The target is the ACB domain of human acyl-CoA-binding domain-containing protein 4. Its binding site is mostly helical, with hydrophobic and aromatic side chains bordered by charged residues and loops.

Target sequence: CQKQFQAAVSVIQNLPKNGSYRPSYEEMLRFYSYYKQATMGPCLVPRPGFWDPIGRYKWDAWNSLGKMSREEAMSAYITEMKLVAQKVID

The binder is a nanobody with this starting sequence: EVQLVESGGGLVQPGGSLRLSCAASGFTISDYEMSWVRQAPGKGLEWIGRIDPRGILSYNPSLQSLVTISRDNSKNTLYLQMNSLRAEDTATYYCARDNFYTDEPLYWGQGTTVTVSS

Here is the predicted structure of the unmutated complex.
């Protein structure tokens, strides 16, 4: 799980700059949220102020995972990566 | 090769305006979260604001009324418009490419210096 997670993270962070596939913002937020949950656990930091809408989108995505375990977050990341990889192959 | 080159700094009178540019190469700026940061002489880094891949903007609330961030994707260039400049805005201004997925900046420009002097 941990090795597969790290490989999936590497794939997503190295998506080709000149490739045909670029993740949607919603997909990016899902990868962000699972990454944060997997590496830092449940969201325990305060929600950013309304002046920081980017921070709020990211916080909301991470916080929405609730008490999802680190292992569950790693599995969710890997599953999402496989869906994205299928789109690149297609 | 990732590169960020800031320009447009210089001497400006108090109350003046200035637009800084950050020319990016080696990557497409619309794929990344991009930030402006400044460092006044003898001070720590102060975050100014950022723009994400969708074009959504976030600003430091202390600076929100004085600055505007924009980009021109056809020129792969990030901009910082500053208005009503004061002596305390004297600083070196940097652009940075952030890692959206981890919140960690990975690449910084060399900076461009703005001096606000009466």
């Amino acid at each position: 799980c941990q090795k597969q997670f790290q490989a999936a993270v590497s794939v997503i962070q190295n998506l080709p700059k000149n490739g045909s596939y670029r993740p949607s913002y919603e997909e990016m937020l899902r990868f962000y949220s699972y990454y944060k949950q997997a590496t830092m656990g449940p969201c325990l930091v305060p929600r950013p102020g309304f002046w920081d809408p980017i921070g709020r989108y990211k916080w909301d995505a991470w916080n929405s995972l609730g008490k999802m375990s680190r292992e569950e977050a790693m599995s969710a990341y890997i599953t999402e990566m496989k869906l994205v990889a299928q789109k690149v192959i297609d | 090769e990732v590169q960020l080159v800031e320009s447009g700094g210089g001497l400006v009178q108090p109350g003046g305006s200035l637009r800084l540019s950050c020319a990016a190469s080696g990557f497409t700026i619309s794929d990344y979260e991009m930030s402006w940061v400044r460092q006044a002489p003898g001070k720590g880094l102060e975050w100014i604001g950022r723009i994400d891949p969708r074009g959504i903007l976030s600003y430091n609330p202390s600076l929100q009324s004085l600055v505007t961030i924009s980009r021109d994707n056809s020129k792969n260039t990030l901009y910082l418009q500053m208005n009503s400049l004061r002596a305390e805005d004297t600083a070196t201004y940097y652009c940075a490419r952030d890692n959206f997925y981890t919140d960690e900046p990975l690449y910084w420009g060399q900076g461009t210096t703005v001096t606000v002097s009466s």

Residues are numbered sequentially along each chain, without an antibody numbering scheme. All structures and outcomes here are computed rather than measured, so real binding may differ.

At the start, the binder's CDR3 loop lies across target M28, F31, Y32 and Y35, its CDR2 covers target Y25 and D52 through I54, and its CDR1 forms salt bridges with target R22 and K58. Every swap is made in the binder, and each mutant is compared with the parent sequence, the best design so far.

## Mutant 1

Binder P53 rests on target M28, N99 grazes target Q13, and Y101 sits against target I12, M28 and F31. Would P to Y at position 53, N to H at position 99 and Y to I at position 101 help or hurt the interaction?

Result: Hurt, badly, in the prediction. No reliable binding arrangement emerges. Losing the ring at 101 may matter, but the three swaps cannot be separated.

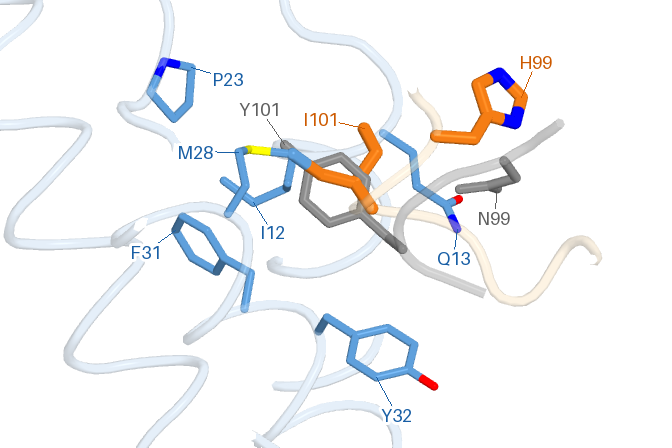
Y to I at position 101 and N to H at position 99 (old side chains gray, new orange), near target I12, Q13, M28 and F31 (blue). Here and below, any dashes link polar atoms that lie close in one sampled model; the text counts only contacts that most of the models share.

## Mutant 2

Binder R54 leans on target Y25, L57 skims target P53 and I54, and Y101 covers the hydrophobic patch around target F31. Do R to K at position 54, L to T at position 57 and Y to F at position 101 undermine the parent sequence?

Result: Yes, predicted binding is far worse. The binder cannot be placed with confidence, leaving no contacts to show which swap is responsible.

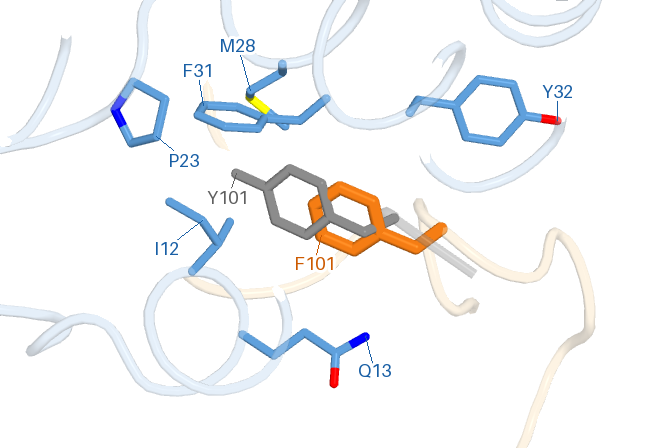
Y to F at position 101, near target I12, M28 and F31.

## Mutant 3

Binder G26, in CDR1, has no consistent target contact. Is G to Q at position 26 a gain, a loss or neutral for binding?

Result: Neutral, as modelled. The glutamine just reaches target K17, probably too lightly to matter, and the swap is not kept.

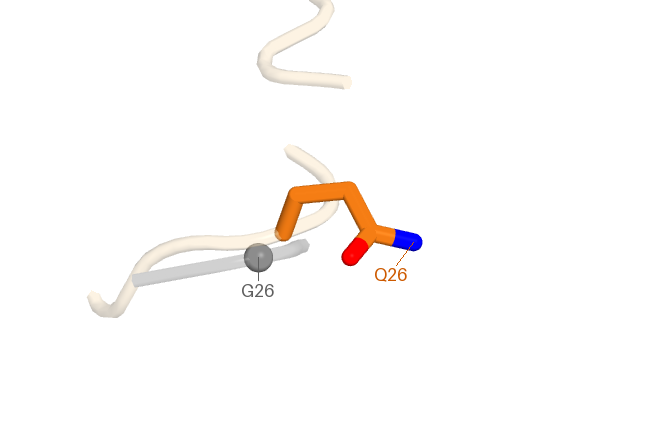
G to Q at position 26, with no target residue close enough to draw.

## Mutant 4

Binder I29, also in CDR1, makes no lasting contact with the target. After I to V at position 29, how well does the nanobody bind?

Result: About as well as before, by prediction. Valine also stays off the target, and losing one carbon seems tolerated. The parent sequence stands.

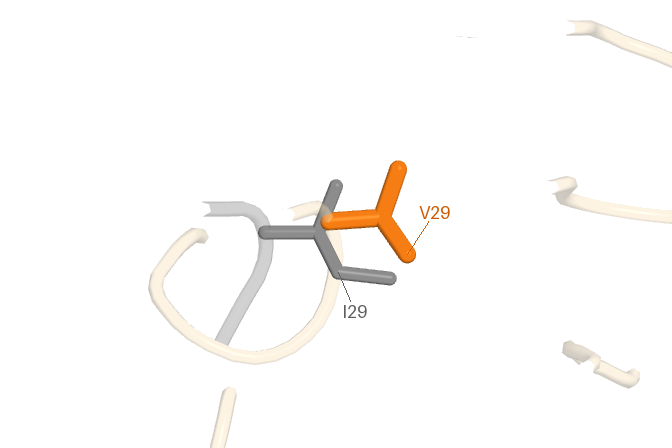
I to V at position 29, with no target residue nearby.

## Mutant 5

Binder L57 brushes target P53 and I54, N99 brushes target Q13, and E104 has no regular partner. Are L to T at position 57, N to D at position 99 and E to K at position 104 together enhancing, neutral or detrimental?

Result: Neutral for computed affinity, and none is kept. Binder D99 hydrogen-bonds to target Q13, while contacts at 57 and 104 are unchanged. Packing lost elsewhere may offset the new bond.

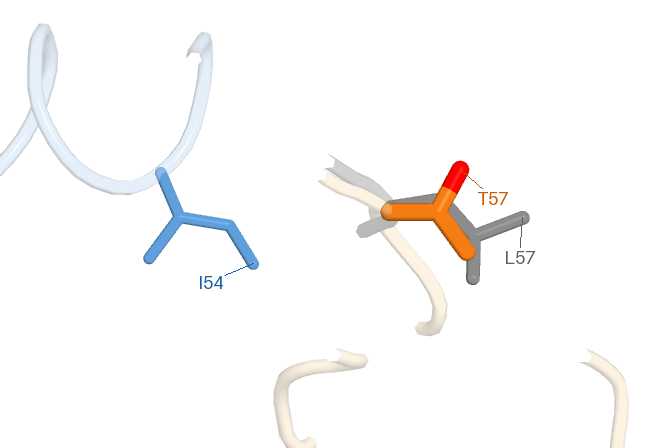
L to T at position 57, beside target I54.

## Mutant 6

Binder Y101, in CDR3, lies against target I12, M28 and F31. Would Y to L at position 101 help or hurt?

Result: Hurt, severely, with no dependable complex predicted. Leucine is hydrophobic but has neither a flat ring nor a hydroxyl, so hydrophobicity alone appears insufficient for this patch.

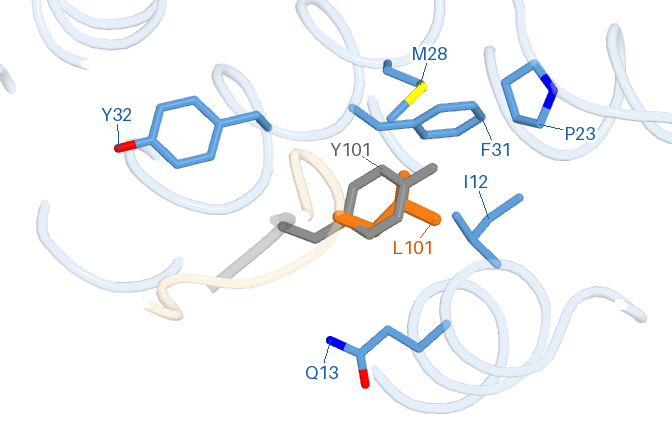
Y to L at position 101, near target I12, M28 and F31.

## Mutant 7

Binder T102, in CDR3, rests against target Y35. Does T to I at position 102 undermine the interface?

Result: Yes, the prediction is far worse and gives no trustworthy placement. The larger, wholly nonpolar isoleucine may fit this part of the loop poorly.

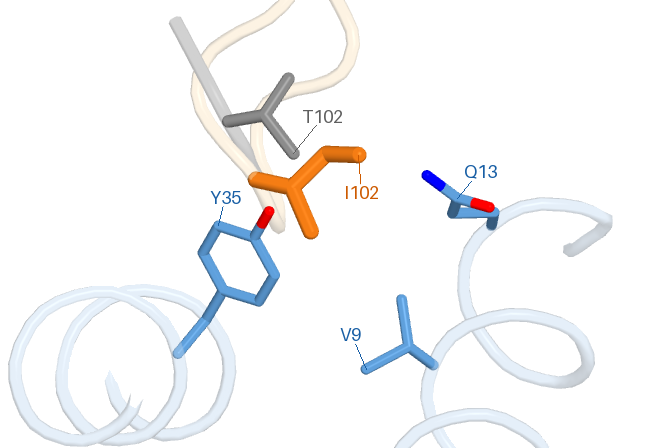
T to I at position 102, near target V9, Q13 and Y35.

## Mutant 8

Binder L57 skims target P53 and I54, Y101 covers the target's F31 patch, and T102 meets target Y35. Do L to T at position 57, Y to F at position 101 and T to I at position 102 make a gain, a loss or no difference?

Result: A large predicted loss, without a reliable complex. The swap at 102 could be enough to explain it, given mutant 7.

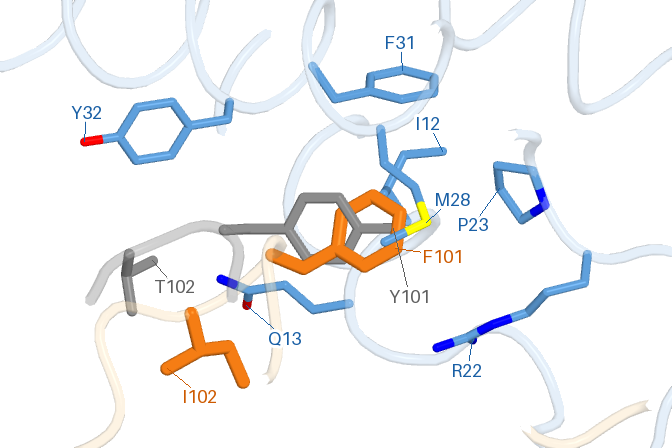
Y to F at position 101 and T to I at position 102, near target I12, M28 and F31.

## Mutant 9

Binder E104, in CDR3, has no stable target contact. After E to K at position 104 alone, how well does the nanobody bind?

Result: Slightly less well, as computed. Lysine finds no partner either. The charge reversal may be unfavorable next to binder D103, which pairs with target K36 and K58.

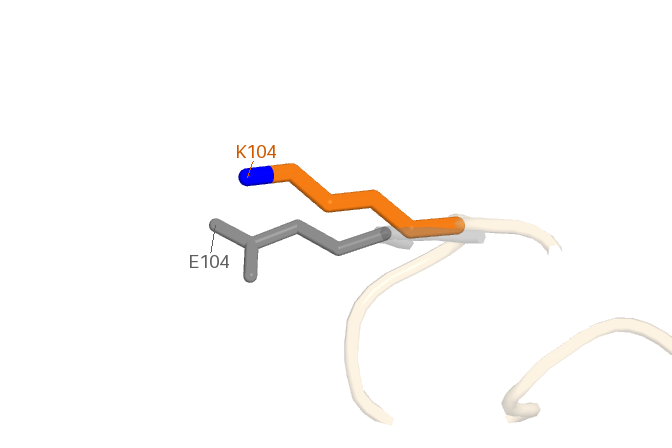
E to K at position 104, with no target residue nearby.

## Mutant 10

Binder Y101 contacts target I12, M28 and F31. Is Y to F at position 101, by itself, enhancing, neutral or detrimental?

Result: Detrimental to predicted affinity. Phenylalanine keeps those partners, but binder D52 loses its hydrogen bond to target Y25, among other shifts. Only the hydroxyl is removed, so it may help seat the binder, although the contacts do not show how.

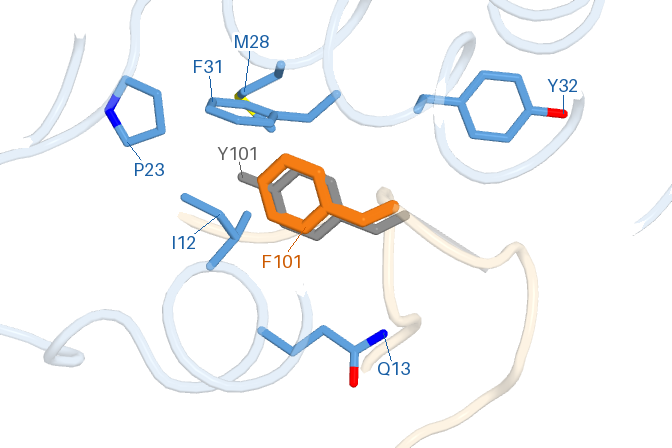
Y to F at position 101, near target I12, M28 and F31.

## Mutant 11

Binder L57 grazes target P53 and I54, while CDR3 residues P105 and L106 make no consistent contact. Would L to K at position 57, P to Y at position 105 and L to D at position 106 help or hurt?

Result: Help, the prediction says, and all three enter the parent sequence. Binder K57 also brushes target W51, while positions 105 and 106 remain off the target. Binder Y59 gains a backbone hydrogen bond with target W51, but that also appears in neutral and worse mutants. A change in loop shape is plausible, with no single swap earning the credit.

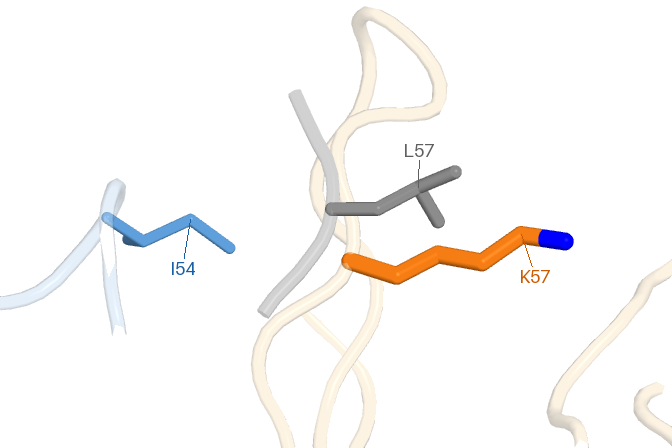
L to K at position 57, beside target I54.

## Mutant 12

Binder T102 still meets target Y35. Does T to I at position 102 undermine the new parent sequence?

Result: Yes, modelled binding worsens. Isoleucine keeps the contact, but the backbone of binder F100 loses its hydrogen bond to target K58. As in mutant 7, the extra bulk may displace the loop.

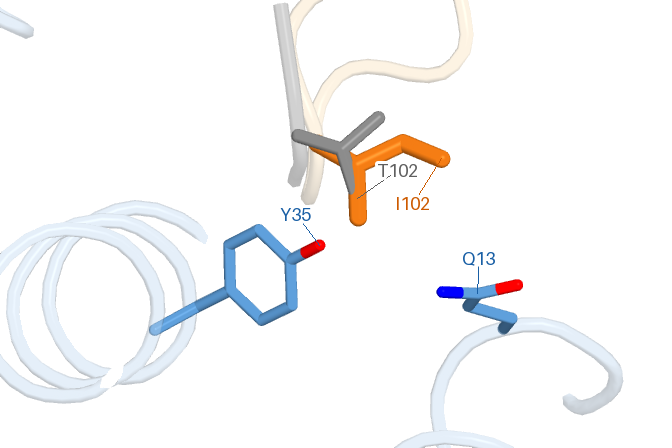
T to I at position 102, near target Q13 and Y35.

## Mutant 13

Binder K57 lightly contacts target W51, P53 and I54. Is K to T at position 57 a gain, a loss or neutral?

Result: Neutral in the prediction, so lysine stays. Threonine misses target W51 and binder Y59 loses its backbone bond there, but binder N99 gains a hydrogen bond to target Q13, perhaps compensating.

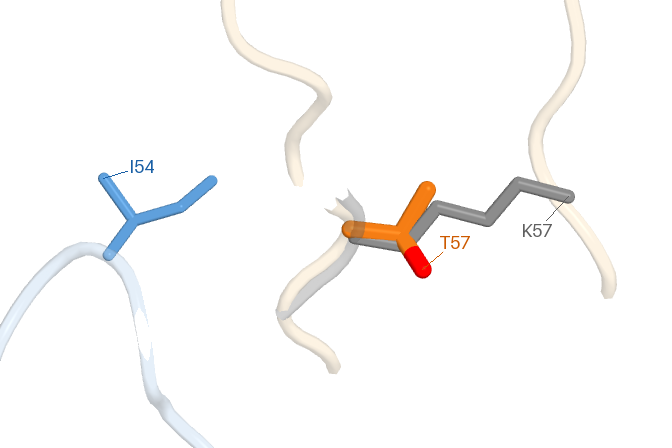
K to T at position 57, beside target I54.

## Mutant 14

Binder I29 still has no lasting target contact. After I to V at position 29 in this parent sequence, how well does the nanobody bind?

Result: Better than before, by prediction, and valine is carried forward. The contacts are unchanged and offer no explanation. Since the same swap is neutral in mutant 4, its effect seems to depend on the rest of the binder.

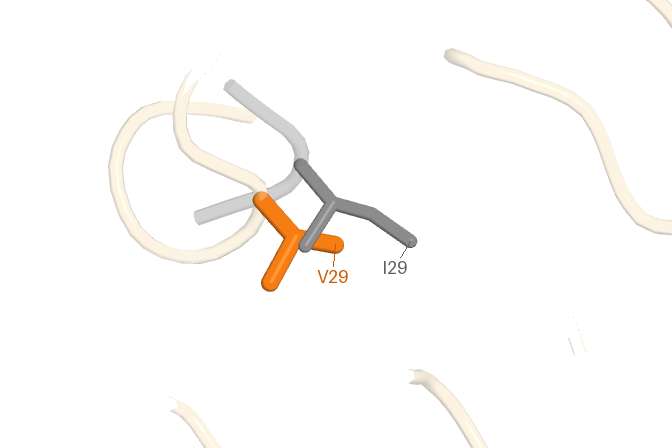
I to V at position 29, with no target residue nearby.

## Mutant 15

Binder K57 skims target W51, P53 and I54. With binder V29 in place, is K to T at position 57 enhancing, neutral or detrimental?

Result: Detrimental to expected affinity. Threonine skims the same residues, so the contacts leave the drop unexplained. Comparison with mutant 13 again suggests that background matters.

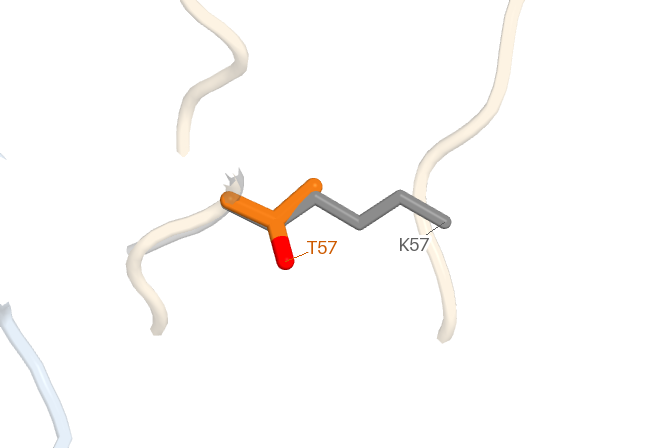
K to T at position 57, with no target residue close enough to draw.

## Mutant 16

Binder N99, in CDR3, grazes target Q13 and K58. Would N to D at position 99 help or hurt?

Result: Probably hurt, though the prediction is uncertain. Aspartate hydrogen-bonds to target Q13, while binder R54 loses its hydrogen bond to target Y25. As in mutant 5, the new bond may come at a cost elsewhere.

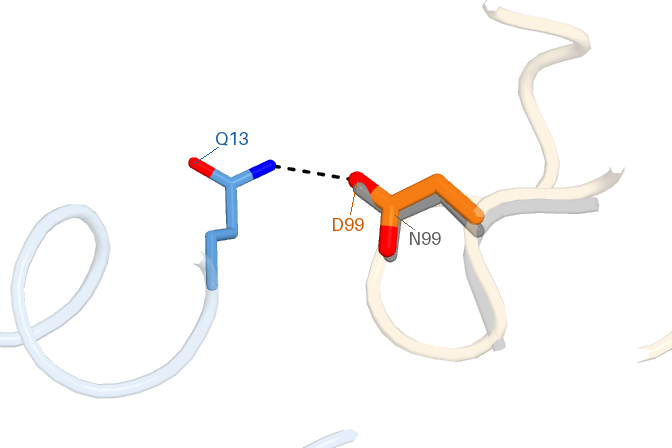
N to D at position 99, beside target Q13.

## Mutant 17

Binder K57 brushes target W51, P53 and I54, N99 brushes target Q13 and K58, and Y101 covers the target's F31 patch. Do K to T at position 57, N to D at position 99 and Y to F at position 101 undermine the parent sequence?

Result: Yes, computed binding is far worse. Positions 57 and 101 keep their partners and binder D99 bonds to and presses against target Q13, but binder R97 now lies near the similarly positive target K17. Each swap has looked unfavorable alone, with some doubt at 99, so their costs may accumulate.

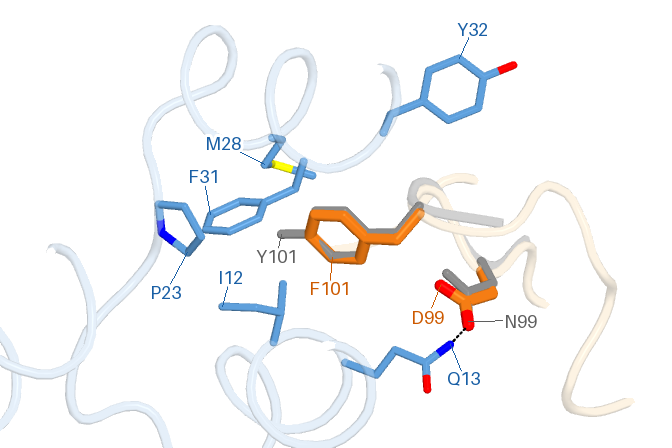
Y to F at position 101 and N to D at position 99, near target I12, Q13, M28 and F31.

## Mutant 18

Binder E33, in CDR1, forms a salt bridge with target K58. Is E to D at position 33 a gain, a loss or neutral?

Result: A predicted gain, and the swap is kept. The shorter aspartate gives up the bridge and only grazes target I54, while framework residue W47 settles against target D52. Binder D103 still pairs with target K58, so the bridge may be dispensable and the smaller side chain may allow a closer fit.

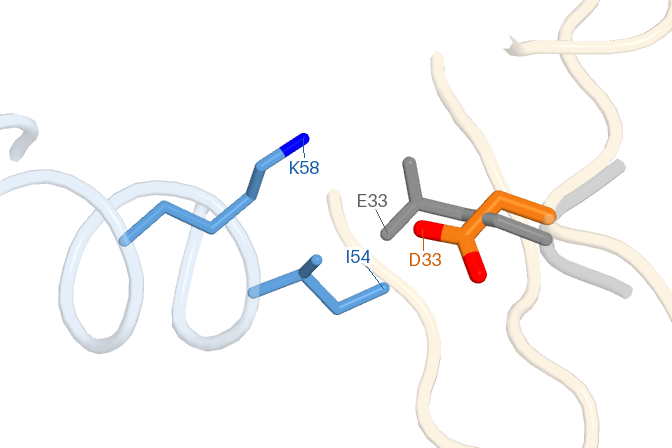
E to D at position 33, near target I54 and K58.

## The final design and what the target wants

Mutant 18 is the best design overall, with far better predicted binding than the start. It carries V29, D33, K57, Y105 and D106.

Final sequence: EVQLVESGGGLVQPGGSLRLSCAASGFTVSDYDMSWVRQAPGKGLEWIGRIDPRGIKSYNPSLQSLVTISRDNSKNTLYLQMNSLRAEDTATYYCARDNFYTDEYDYWGQGTTVTVSS

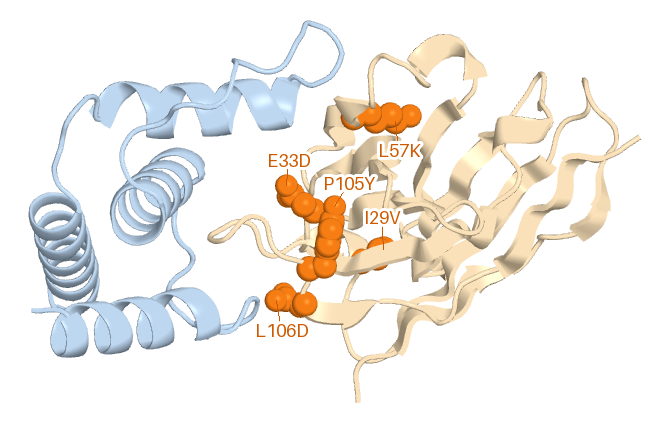
The final complex, with the target pale blue, the binder pale orange and side chains that differ from the start as orange spheres.

The predictions favor an interface centered on binder positions 100 to 103. Aromatic F100 spans target Y25, M28, L29, Y32 and K58. Position 101 does best with tyrosine, hydroxyl included, against target I12, Q13, M28 and F31. Small, polar T102 suits target Y35, and acidic D103 hydrogen-bonds to target Y32 and pairs with target K36 and K58.

Around this center, binder R50 and S58 hold target D52 through charge and hydrogen bonding, hydrophobic I56 covers target P53 and I54, R54 engages target Y25, and acidic D31 pairs with target R22. The roles of binder positions 31, 50, 56, 58, 100 and 103 rest on modelled contacts alone, since none is swapped.

The predictions also favor the shorter acid at 33 and, in the later background, valine at 29 and lysine at 57, the last introduced together with Y105 and D106. They disfavor leucine or phenylalanine at 101, isoleucine at 102, probably aspartate at 99 and, slightly, lysine at 104. The computed gains all come from leaving the CDR3 center intact and adjusting the residues around it.